Engineer: The target is gamma-glutamylcyclotransferase from Bacteroidota: MTETTDLLFVYGTLLGQSNSAMASFLKENSQIVENGFFPGELYDLGDYPGAVFIAHAPTKVYGTILKLTDWENTLAKLDEYEETGPGFVQPNEYLRKIIQVENLSGRFLNCWVYEYNYSTKNKTLIASGKYLKKGNEFA

The starting nanobody, numbered sequentially along its chain, is: EVQLQASGGGLVQAGGSLRLSCAASRSISTFAMSGWYRQAPGKQRELVASIFSLGSTFYPDSVKGRFAISRDNAENTVYLQMNSLKPEDTAVYYCNTDEPHTRSFWGQGTQVTVSS

Backbone model:
Amino acid sequence: MTETTDLLFVYGTLLGQSNSAMASFLKENSQIVENGFFPGELYDLGDYPGAVFIAHAPTKVYGTILKLTDWENTLAKLDEYEETGPGFVQPNEYLRKIIQVENLSGRFLNCWVYEYNYSTKNKTLIASGKYLKKGNEFA
Amino acid sequence: EVQLQASGGGLVQAGGSLRLSCAASRSISTFAMSGWYRQAPGKQRELVASIFSLGSTFYPDSVKGRFAISRDNAENTVYLQMNSLKPEDTAVYYCNTDEPHTRSFWGQGTQVTVSS
């Protein structure tokens, strides 16, 4: 049985620091709904982050919930961008999964998330759960 | 890192065609996506076409059916074929490309002017 949703949770560079091609594409093909989080860990991979879902984790991964326009086609293009799926080198660095995201009002929303799929051994944990590198508060 | 050179602009009569080229200094086969943008005086830069790593394309309604993006991996070049041009297509056109998750690279603009 295939679960589905038109919501995407982004925790990293997918919205981009202005001017990226993907940020512009998402601007045309989504709307920001609200902010949220899920239990898990956020890692600094050098130039971009990776998050893993961990049920009942004491830490959280924070991000933004987007509602996708024409969500199936938009998601297919995001998979090409993220290099996720059988047409790309295996194992994929990210796998797309539905994860329950909690919003600021305490409600749960099923969202697509690109979850990091490689080992997190020796990767630097971002303890705050917020990726703020480049073009936000730290650039 | 990656140098992008946009060319092919010029003056054309309404109804005419132009083909823009965006040559990359290294292989484009590894880019997650590429795109063309335009900016008219006094307006914000807007997306006019995108092409993704497996060849999917996206066009906003203002150019859909008239513009076509393509790429030639052997020539490391991304193209924009512009047909049925209108005066409102007058703008500076920019190309860009994204690496997965990380960097976006931009070319210098090329002027397209469509006379009525």
């Amino acid at each position: 049985m295939t679960e589905t949703t038109d919501l995407l949770f982004v925790y990293g560079t997918l919205l981009g620091q202005s001017n990226s091609a993907m940020a512009s594409f998402l601007k045309e093909n989504s709307q920001i709904v609200e902010n949220g989080f899920f239990p898990g860990e956020l890692y600094d991979l050098g130039d971009y982050p990776g998050a893993v879902f961990i049920a009942h984790a004491p830490t959280k991964v924070y991000g933004t919930i987007l509602k996708l326009t024409d969500w199936e086609n938009t998601l297919a293009k995001l998979d090409e961008y993220e290099e996720t799926g059988p047409g790309f080198v295996q194992p994929n660095e990210y796998l797309r999964k539905i994860i329950q995201v909690e919003n600021l009002s305490g409600r749960f929303l099923n969202c697509w998330v690109y979850e990091y799929n490689y080992s997190t051994k020796n990767k630097t944990l971002i303890a705050s759960g917020k990726y703020l590198k480049k073009g936000n508060e730290f650039a | 890192e990656v140098q992008l050179q946009a060319s092919g602009g010029g003056l054309v009569q309404a109804g005419g065609s132009l083909r823009l080229s965006c040559a990359a200094s290294r292989s484009i086969s590894t880019f997650a996506m590429s795109g063309w943008y335009r900016q008219a005086p006094g307006k914000q830069r807007e997306l006019v076409a995108s092409i993704f790593s497996l060849g999917s394309t996206f066009y906003p309604d203002s150019v859909k059916g008239r513009f076509a993006i393509s790429r030639d991996n052997a020539e490391n070049t991304v193209y924009l074929q512009m047909n049925s041009l209108k005066p409102e297509d007058t703008a500076v056109y920019y190309c860009n490309t994204d690496e997965p998750h990380t960097r976006s690279f931009w070319g210098q603009g090329t002027q397209v002017t469509v006379s009525s």

All structures and binding effects discussed here are computed predictions rather than measurements.

The first trial is F58->K in the binder's CDR2. What does it do?

Analyst: F58 rests against target F25, E28 and N29. Replacing it is predicted to impair binding severely. Lysine touches target F25 and K77 and hydrogen-bonds to N29, but it probably covers this helical surface less well than a ring, and it brings positive charge near K77.

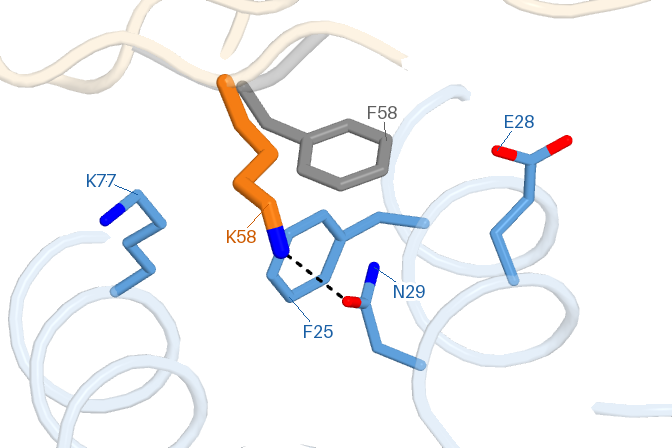
F58->K near target F25, E28, N29 and K77, with the old side chain gray, the new one orange and target residues blue. Each close-up shows one of several predicted models, with close polar atoms joined by dashes; a bond that most other predictions lack is treated as absent in the text.

Engineer: What about F52->P, in the same loop?

Analyst: F52 lies against target M22, F25, K77 and E80. Proline is predicted to be highly damaging. No reliable bound structure emerges, but losing the aromatic ring and constraining the backbone could both contribute.

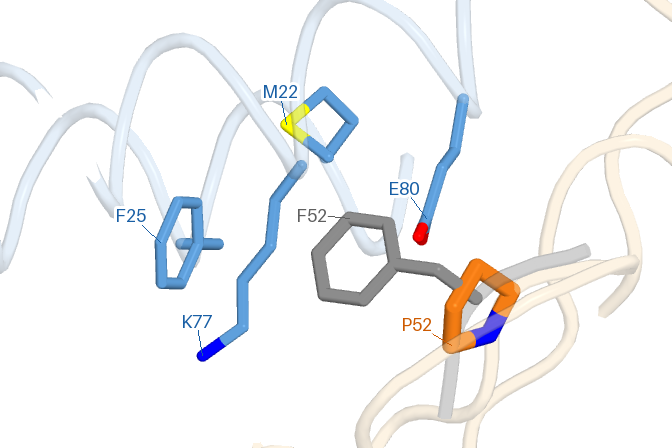
F52->P beside target M22, F25, K77 and E80.

Engineer: How does L54->R + S104->R fare?

Analyst: L54 in CDR2 touches target E80 and F88, with a backbone hydrogen bond to E80, while S104 in CDR3 touches target S20. The pair is predicted to impair binding greatly. The binder's placement is uncertain, so contacts offer no explanation, and neither arginine can be singled out.

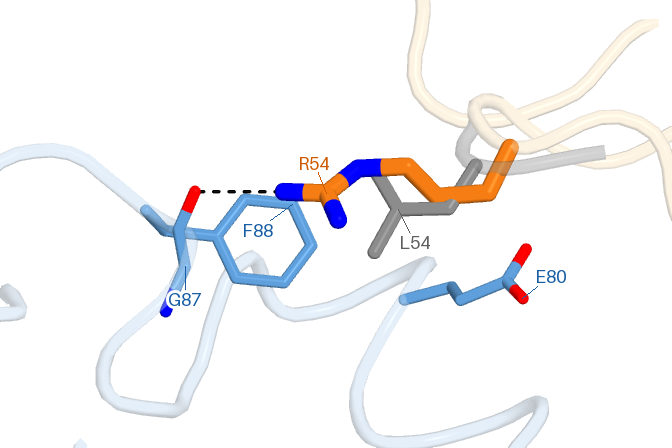
L54->R near target E80, G87 and F88.

Engineer: And S56->G + S104->A?

Analyst: S56 in CDR2 touches target K77 and hydrogen-bonds to E80, and the binder's S104 meets target S20. Together the changes are predicted to be very damaging. Alanine keeps the S20 contact, but glycine only grazes K77 and E80, and CDR3 loses contacts with target T13, D47 and Y48. Losing the hydroxyl bond to E80 is a plausible cause, though this trial does not isolate it.

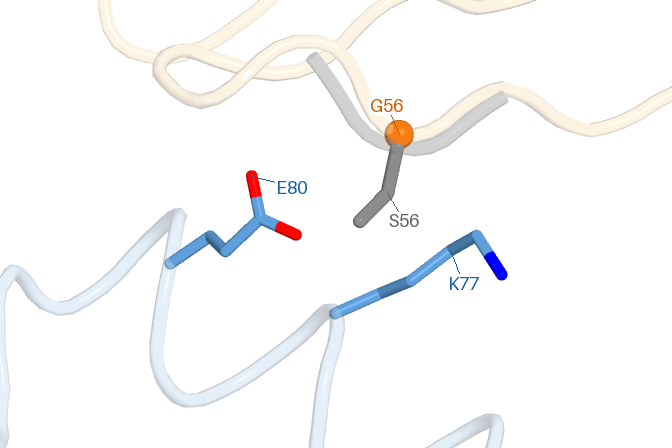
S56->G with target K77 and E80.

Engineer: What happens with H101->Y in CDR3?

Analyst: H101 contacts target Y48, E82 and Y94, hydrogen-bonding to E82 through its side chain and to T13 and Y81 through its backbone. The change is predicted to impair binding. Tyrosine keeps the packing, but those hydrogen bonds give way to bonding with the E82 backbone. Histidine's smaller ring probably positions the polar groups better.

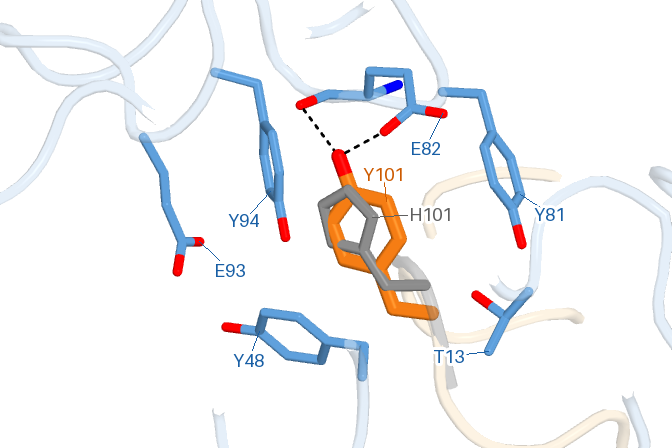
H101->Y among target T13, Y48, Y81, E82, E93 and Y94.

Engineer: Back in CDR2, what does S53->R do?

Analyst: S53 hydrogen-bonds to the backbone of target E80. Arginine is predicted to be tolerated, with no real gain, so the parent sequence stays. It forms a salt bridge with target E83, while binder S56 loses target K77 and binder H101 loses its backbone bond to target Y81. These effects may cancel.

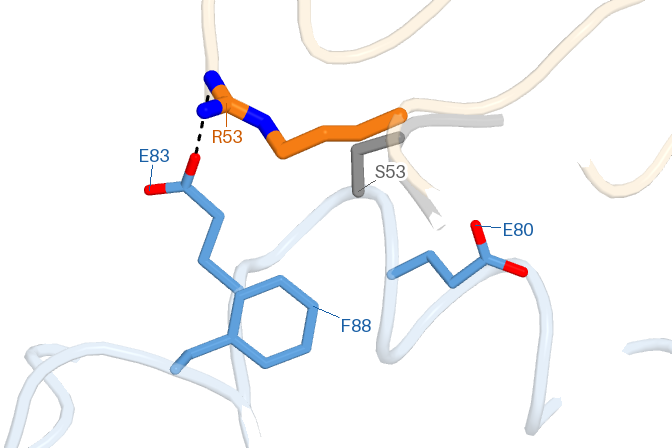
S53->R near target E80, E83 and F88.

Engineer: How about L54->F + P100->N?

Analyst: L54 sits against target E80 and F88, and P100 in CDR3 against target E83. This combination is predicted to be damaging. Phenylalanine keeps leucine's contacts and adds target G87, while asparagine keeps E83 and bonds to the target's Y81 backbone. However, binder S53, S56 and H101 lose interactions with target E80, K77 and T13, respectively, which may outweigh the additions.

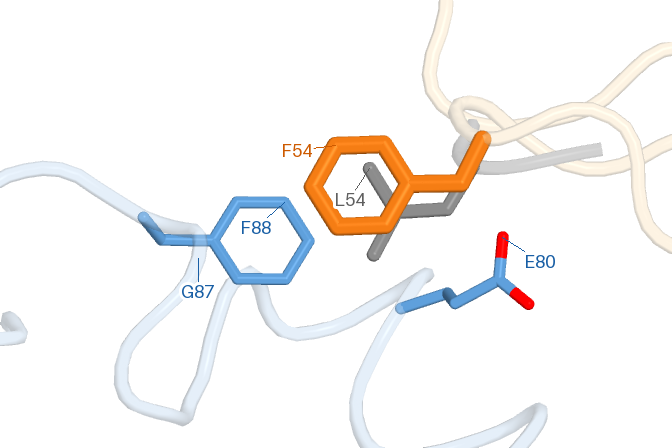
L54->F beside target E80, G87 and F88.

Engineer: What does L54->I do alone?

Analyst: Leucine supplies the contacts with target E80 and F88 and the backbone bond to E80. Its isomer is predicted to impair binding sharply. Isoleucine still touches E80 but loses F88 and that bond, and binder S53 loses its bond to E80 too. Branching next to the backbone may distort the turn that holds this glutamate.

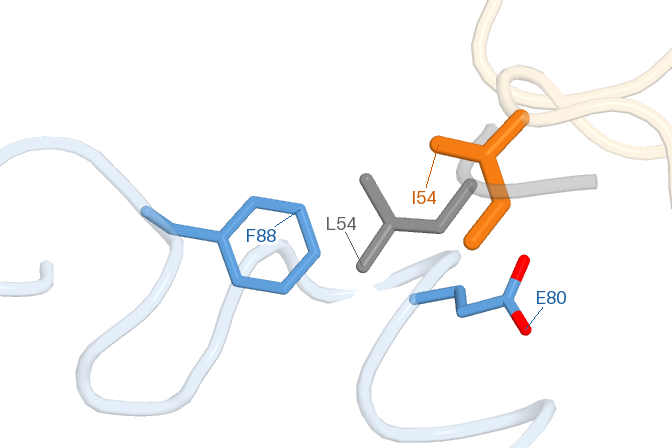
L54->I with target E80 and F88.

Engineer: What is the prediction for F52->Y?

Analyst: The original ring nestles among target M22, F25, K77 and E80. Adding a hydroxyl is predicted to be severely damaging. There is no dependable model of this complex, so it is only an inference that the site lacks room or a bonding partner for the hydroxyl.

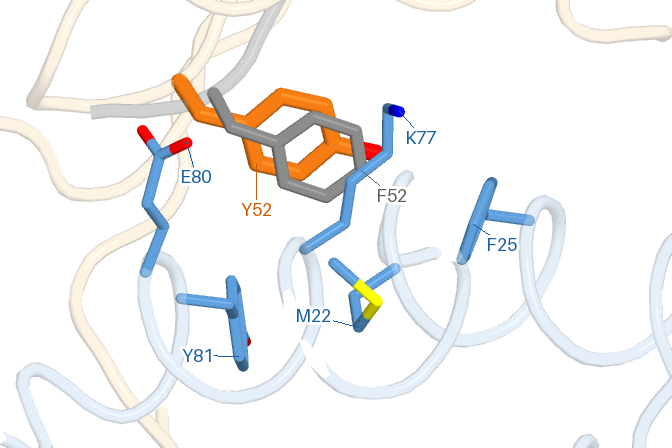
F52->Y among target M22, F25, K77, E80 and Y81.

Engineer: And L54->A + S104->E?

Analyst: L54 meets target E80 and F88, and the binder's S104 meets target S20. These changes are predicted to impair binding heavily. The bound arrangement is unresolved. Alanine may be too short to reach F88, or glutamate may fit poorly beside S20, and the trial cannot separate the two.

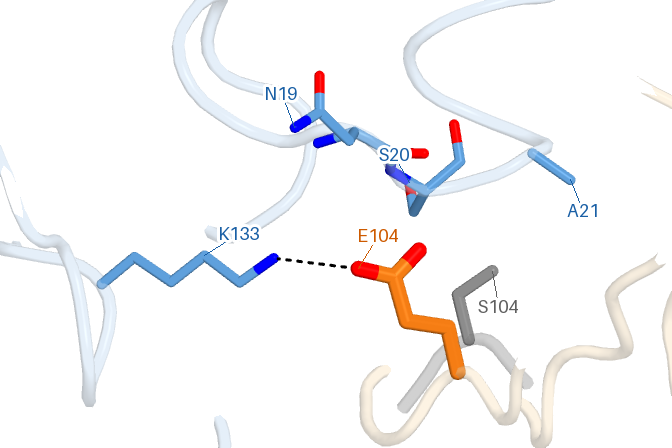
S104->E near target N19, S20, A21 and K133.

Engineer: How does F52->M compare with the parent sequence?

Analyst: It replaces the ring that contacts target M22, F25, K77 and E80, and is predicted to be highly damaging. No trustworthy contacts are available. Since methionine is also hydrophobic, the result suggests that phenylalanine's flat, rigid shape matters as well.

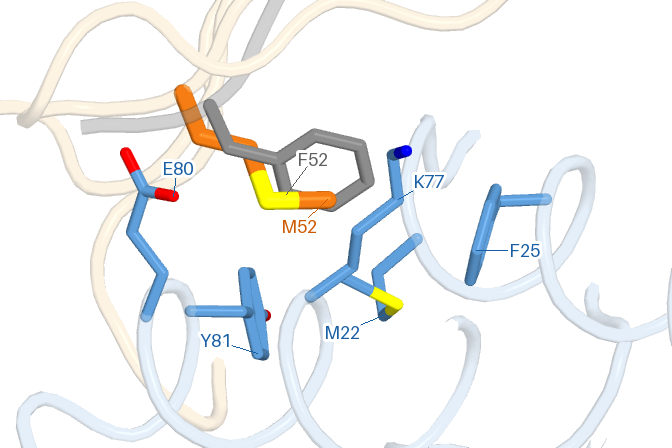
F52->M beside target M22, F25, K77, E80 and Y81.

Engineer: What about P100->R?

Analyst: P100 touches only target E83. Arginine is predicted to improve binding, and it enters the parent sequence. It lies along target Y81, E82 and E83 and forms salt bridges with E82, E83 and E93, although binder H101 loses some packing. A long, positively charged side chain probably suits this acidic patch.

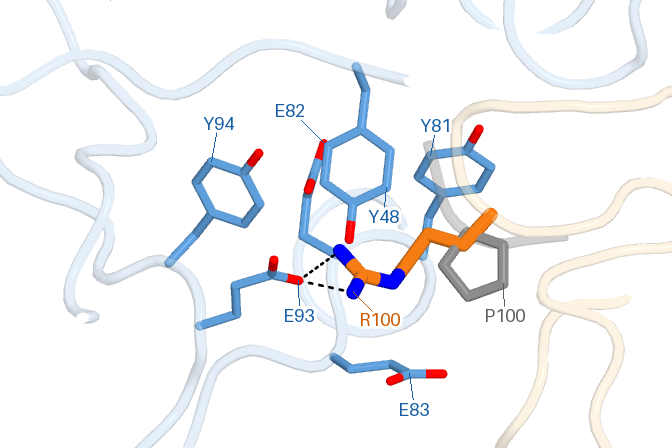
P100->R among target Y48, Y81, E82, E83, E93 and Y94.

Engineer: On that background, what does F52->Y + S104->Q do?

Analyst: F52 now contacts target F25, K77 and E80, and binder S104 still touches target S20. The pair is predicted to impair binding strongly. Glutamine keeps S20, while tyrosine trades F25 for target M22, and binder D98 loses its hold on target A21. Given its earlier effect alone, tyrosine is the likelier cause, though glutamine may contribute.

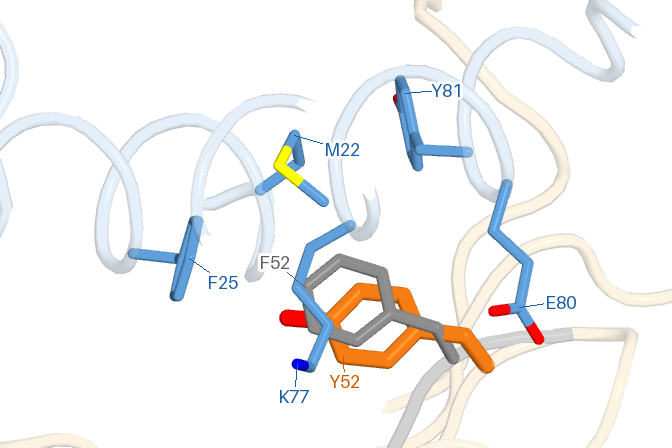
F52->Y with target M22, F25, K77, E80 and Y81.

Engineer: What comes of S53->G + R103->S?

Analyst: S53 bonds to the backbone of target E80, while R103 in CDR3 only brushes target F138. Binding is predicted to be essentially unchanged, and neither change is kept. Glycine has just a faint contact with E80, and the new serine has no consistent partner. Neither original side chain appears essential.

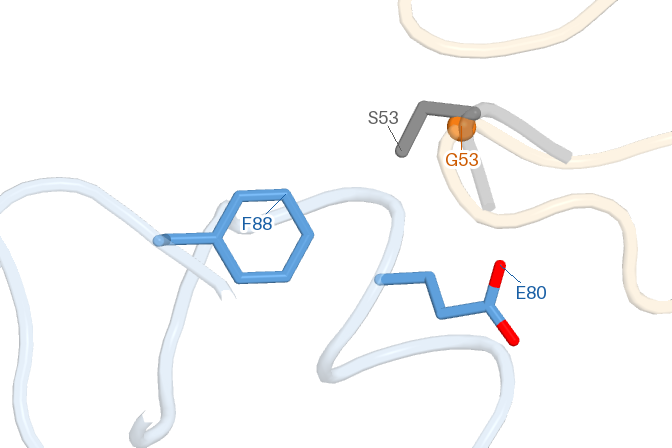
S53->G near target E80 and F88.

Engineer: And T30->G + T102->S?

Analyst: T30 in CDR1 makes no lasting target contact, and T102 in CDR3 leans on target D47 and Y48. This pair is predicted to be advantageous, so both join the parent sequence. Glycine stays off the target and serine only skims D47, while binder D98 and S104 lose interactions with target M22 and S20. The contacts do not explain the gain, and neither change can be credited alone.

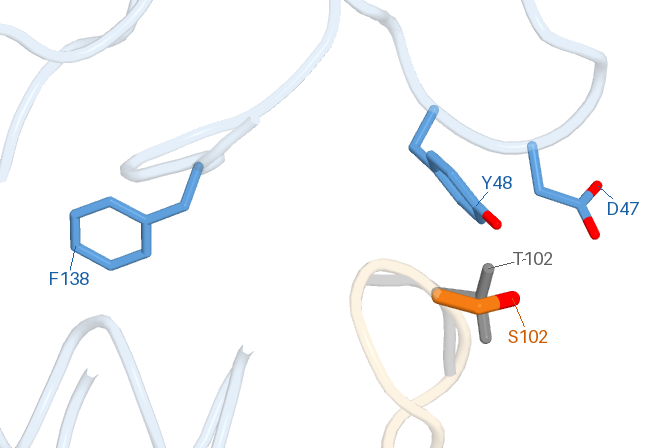
T102->S beside target D47, Y48 and F138.

Engineer: What does M33->I do in CDR1?

Analyst: In the current parent sequence, M33 touches target A21, M22, F25 and Y81. The change is predicted to improve binding and is carried forward. Isoleucine keeps all but F25, while binder N96 gains contacts with target N19 and A21, and binder D98 with target S20. A shorter, stiffer hydrophobic side chain may let CDR3 settle closer.

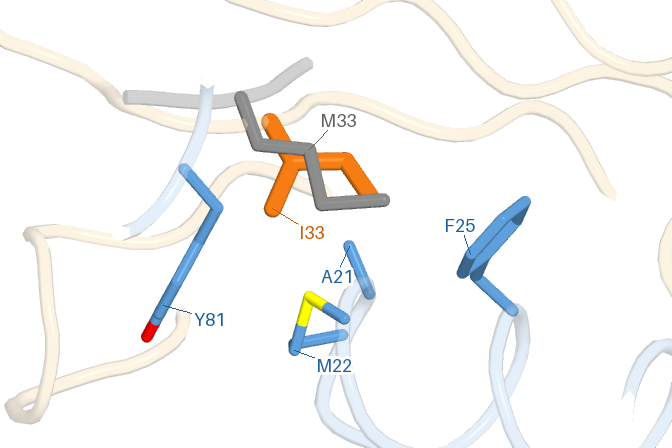
M33->I among target A21, M22, F25 and Y81.

Engineer: How does I33->V + F52->Y fare?

Analyst: I33 contacts target A21, M22 and Y81, and binder F52 contacts target F25, K77, E80 and Y81. The combination is predicted to be damaging. Valine loses M22, while tyrosine again takes up M22 and leaves F25. The penalty is milder than in the other tyrosine trials, perhaps because valine frees some room, although the parent sequence also differs.

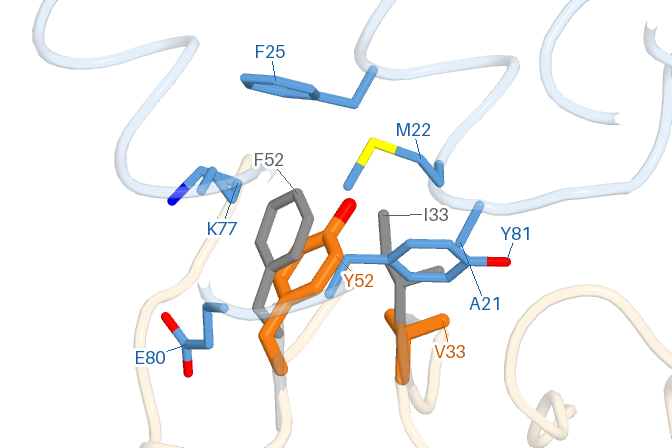
I33->V + F52->Y with target A21, M22, F25, K77, E80 and Y81.

Engineer: What about F58->Y?

Analyst: F58 lies across target F25, E28 and N29. Tyrosine is predicted to be tolerated without benefit, so phenylalanine stays. The contacts are the same, suggesting that this position needs a ring and has space for a hydroxyl.

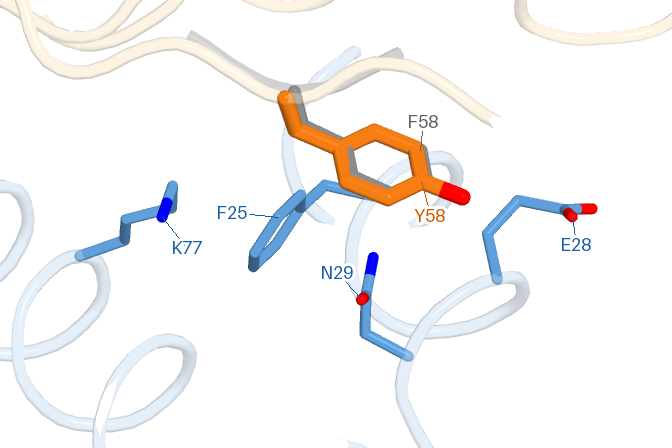
F58->Y near target F25, E28, N29 and K77.

Engineer: Which design is best overall?

Analyst: It carries T30->G + M33->I + P100->R + T102->S, which together are predicted to improve binding greatly over the start, with a confidently modelled interface.

Its sequence is: EVQLQASGGGLVQAGGSLRLSCAASRSISGFAISGWYRQAPGKQRELVASIFSLGSTFYPDSVKGRFAISRDNAENTVYLQMNSLKPEDTAVYYCNTDERHSRSFWGQGTQVTVSS

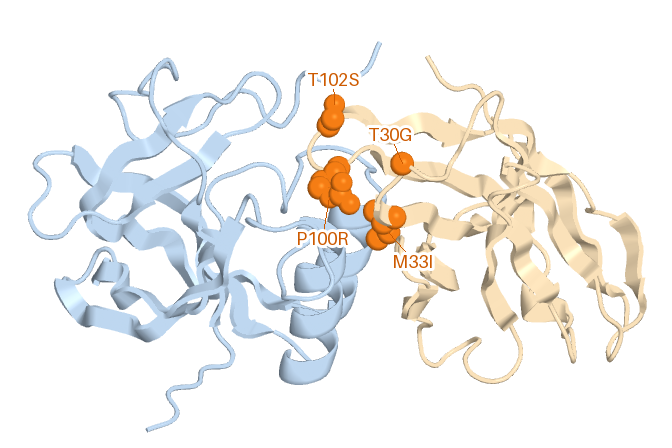
The final complex, with the target pale blue, the binder pale orange and side chains that differ from the start as orange spheres.

Engineer: What does this target want from a binder?

Analyst: The predictions favor closely fitted hydrophobic side chains against the target helices bearing A21, M22, F25 and Y81. On the binder, that means isoleucine at 33, phenylalanine at 52, and phenylalanine or tyrosine at 58. They also favor a CDR2 turn that hydrogen-bonds to target E80, with leucine at 54 and probably serine at 56, whereas 53 is more permissive.

In CDR3, they favor arginine at 100 facing the target's acidic patch, where the E83 salt bridge persists in the final model, and histidine at 101 bonding to target E82. Binder N96, D98 and W106 hold the target backbone from N19 to M22, though no trial varies them. Glycine at 30 and serine at 102 are supported only as a pair.

The changes to avoid are proline, methionine or tyrosine at 52, isoleucine at 54, lysine at 58 and tyrosine at 101. The other replacements at 54, and those at 56 and 104, fare poorly but appear only in pairs. Chemical similarity is an unreliable guide here, since an added hydroxyl at 52 or a shifted methyl group at 54 is predicted to impair binding severely.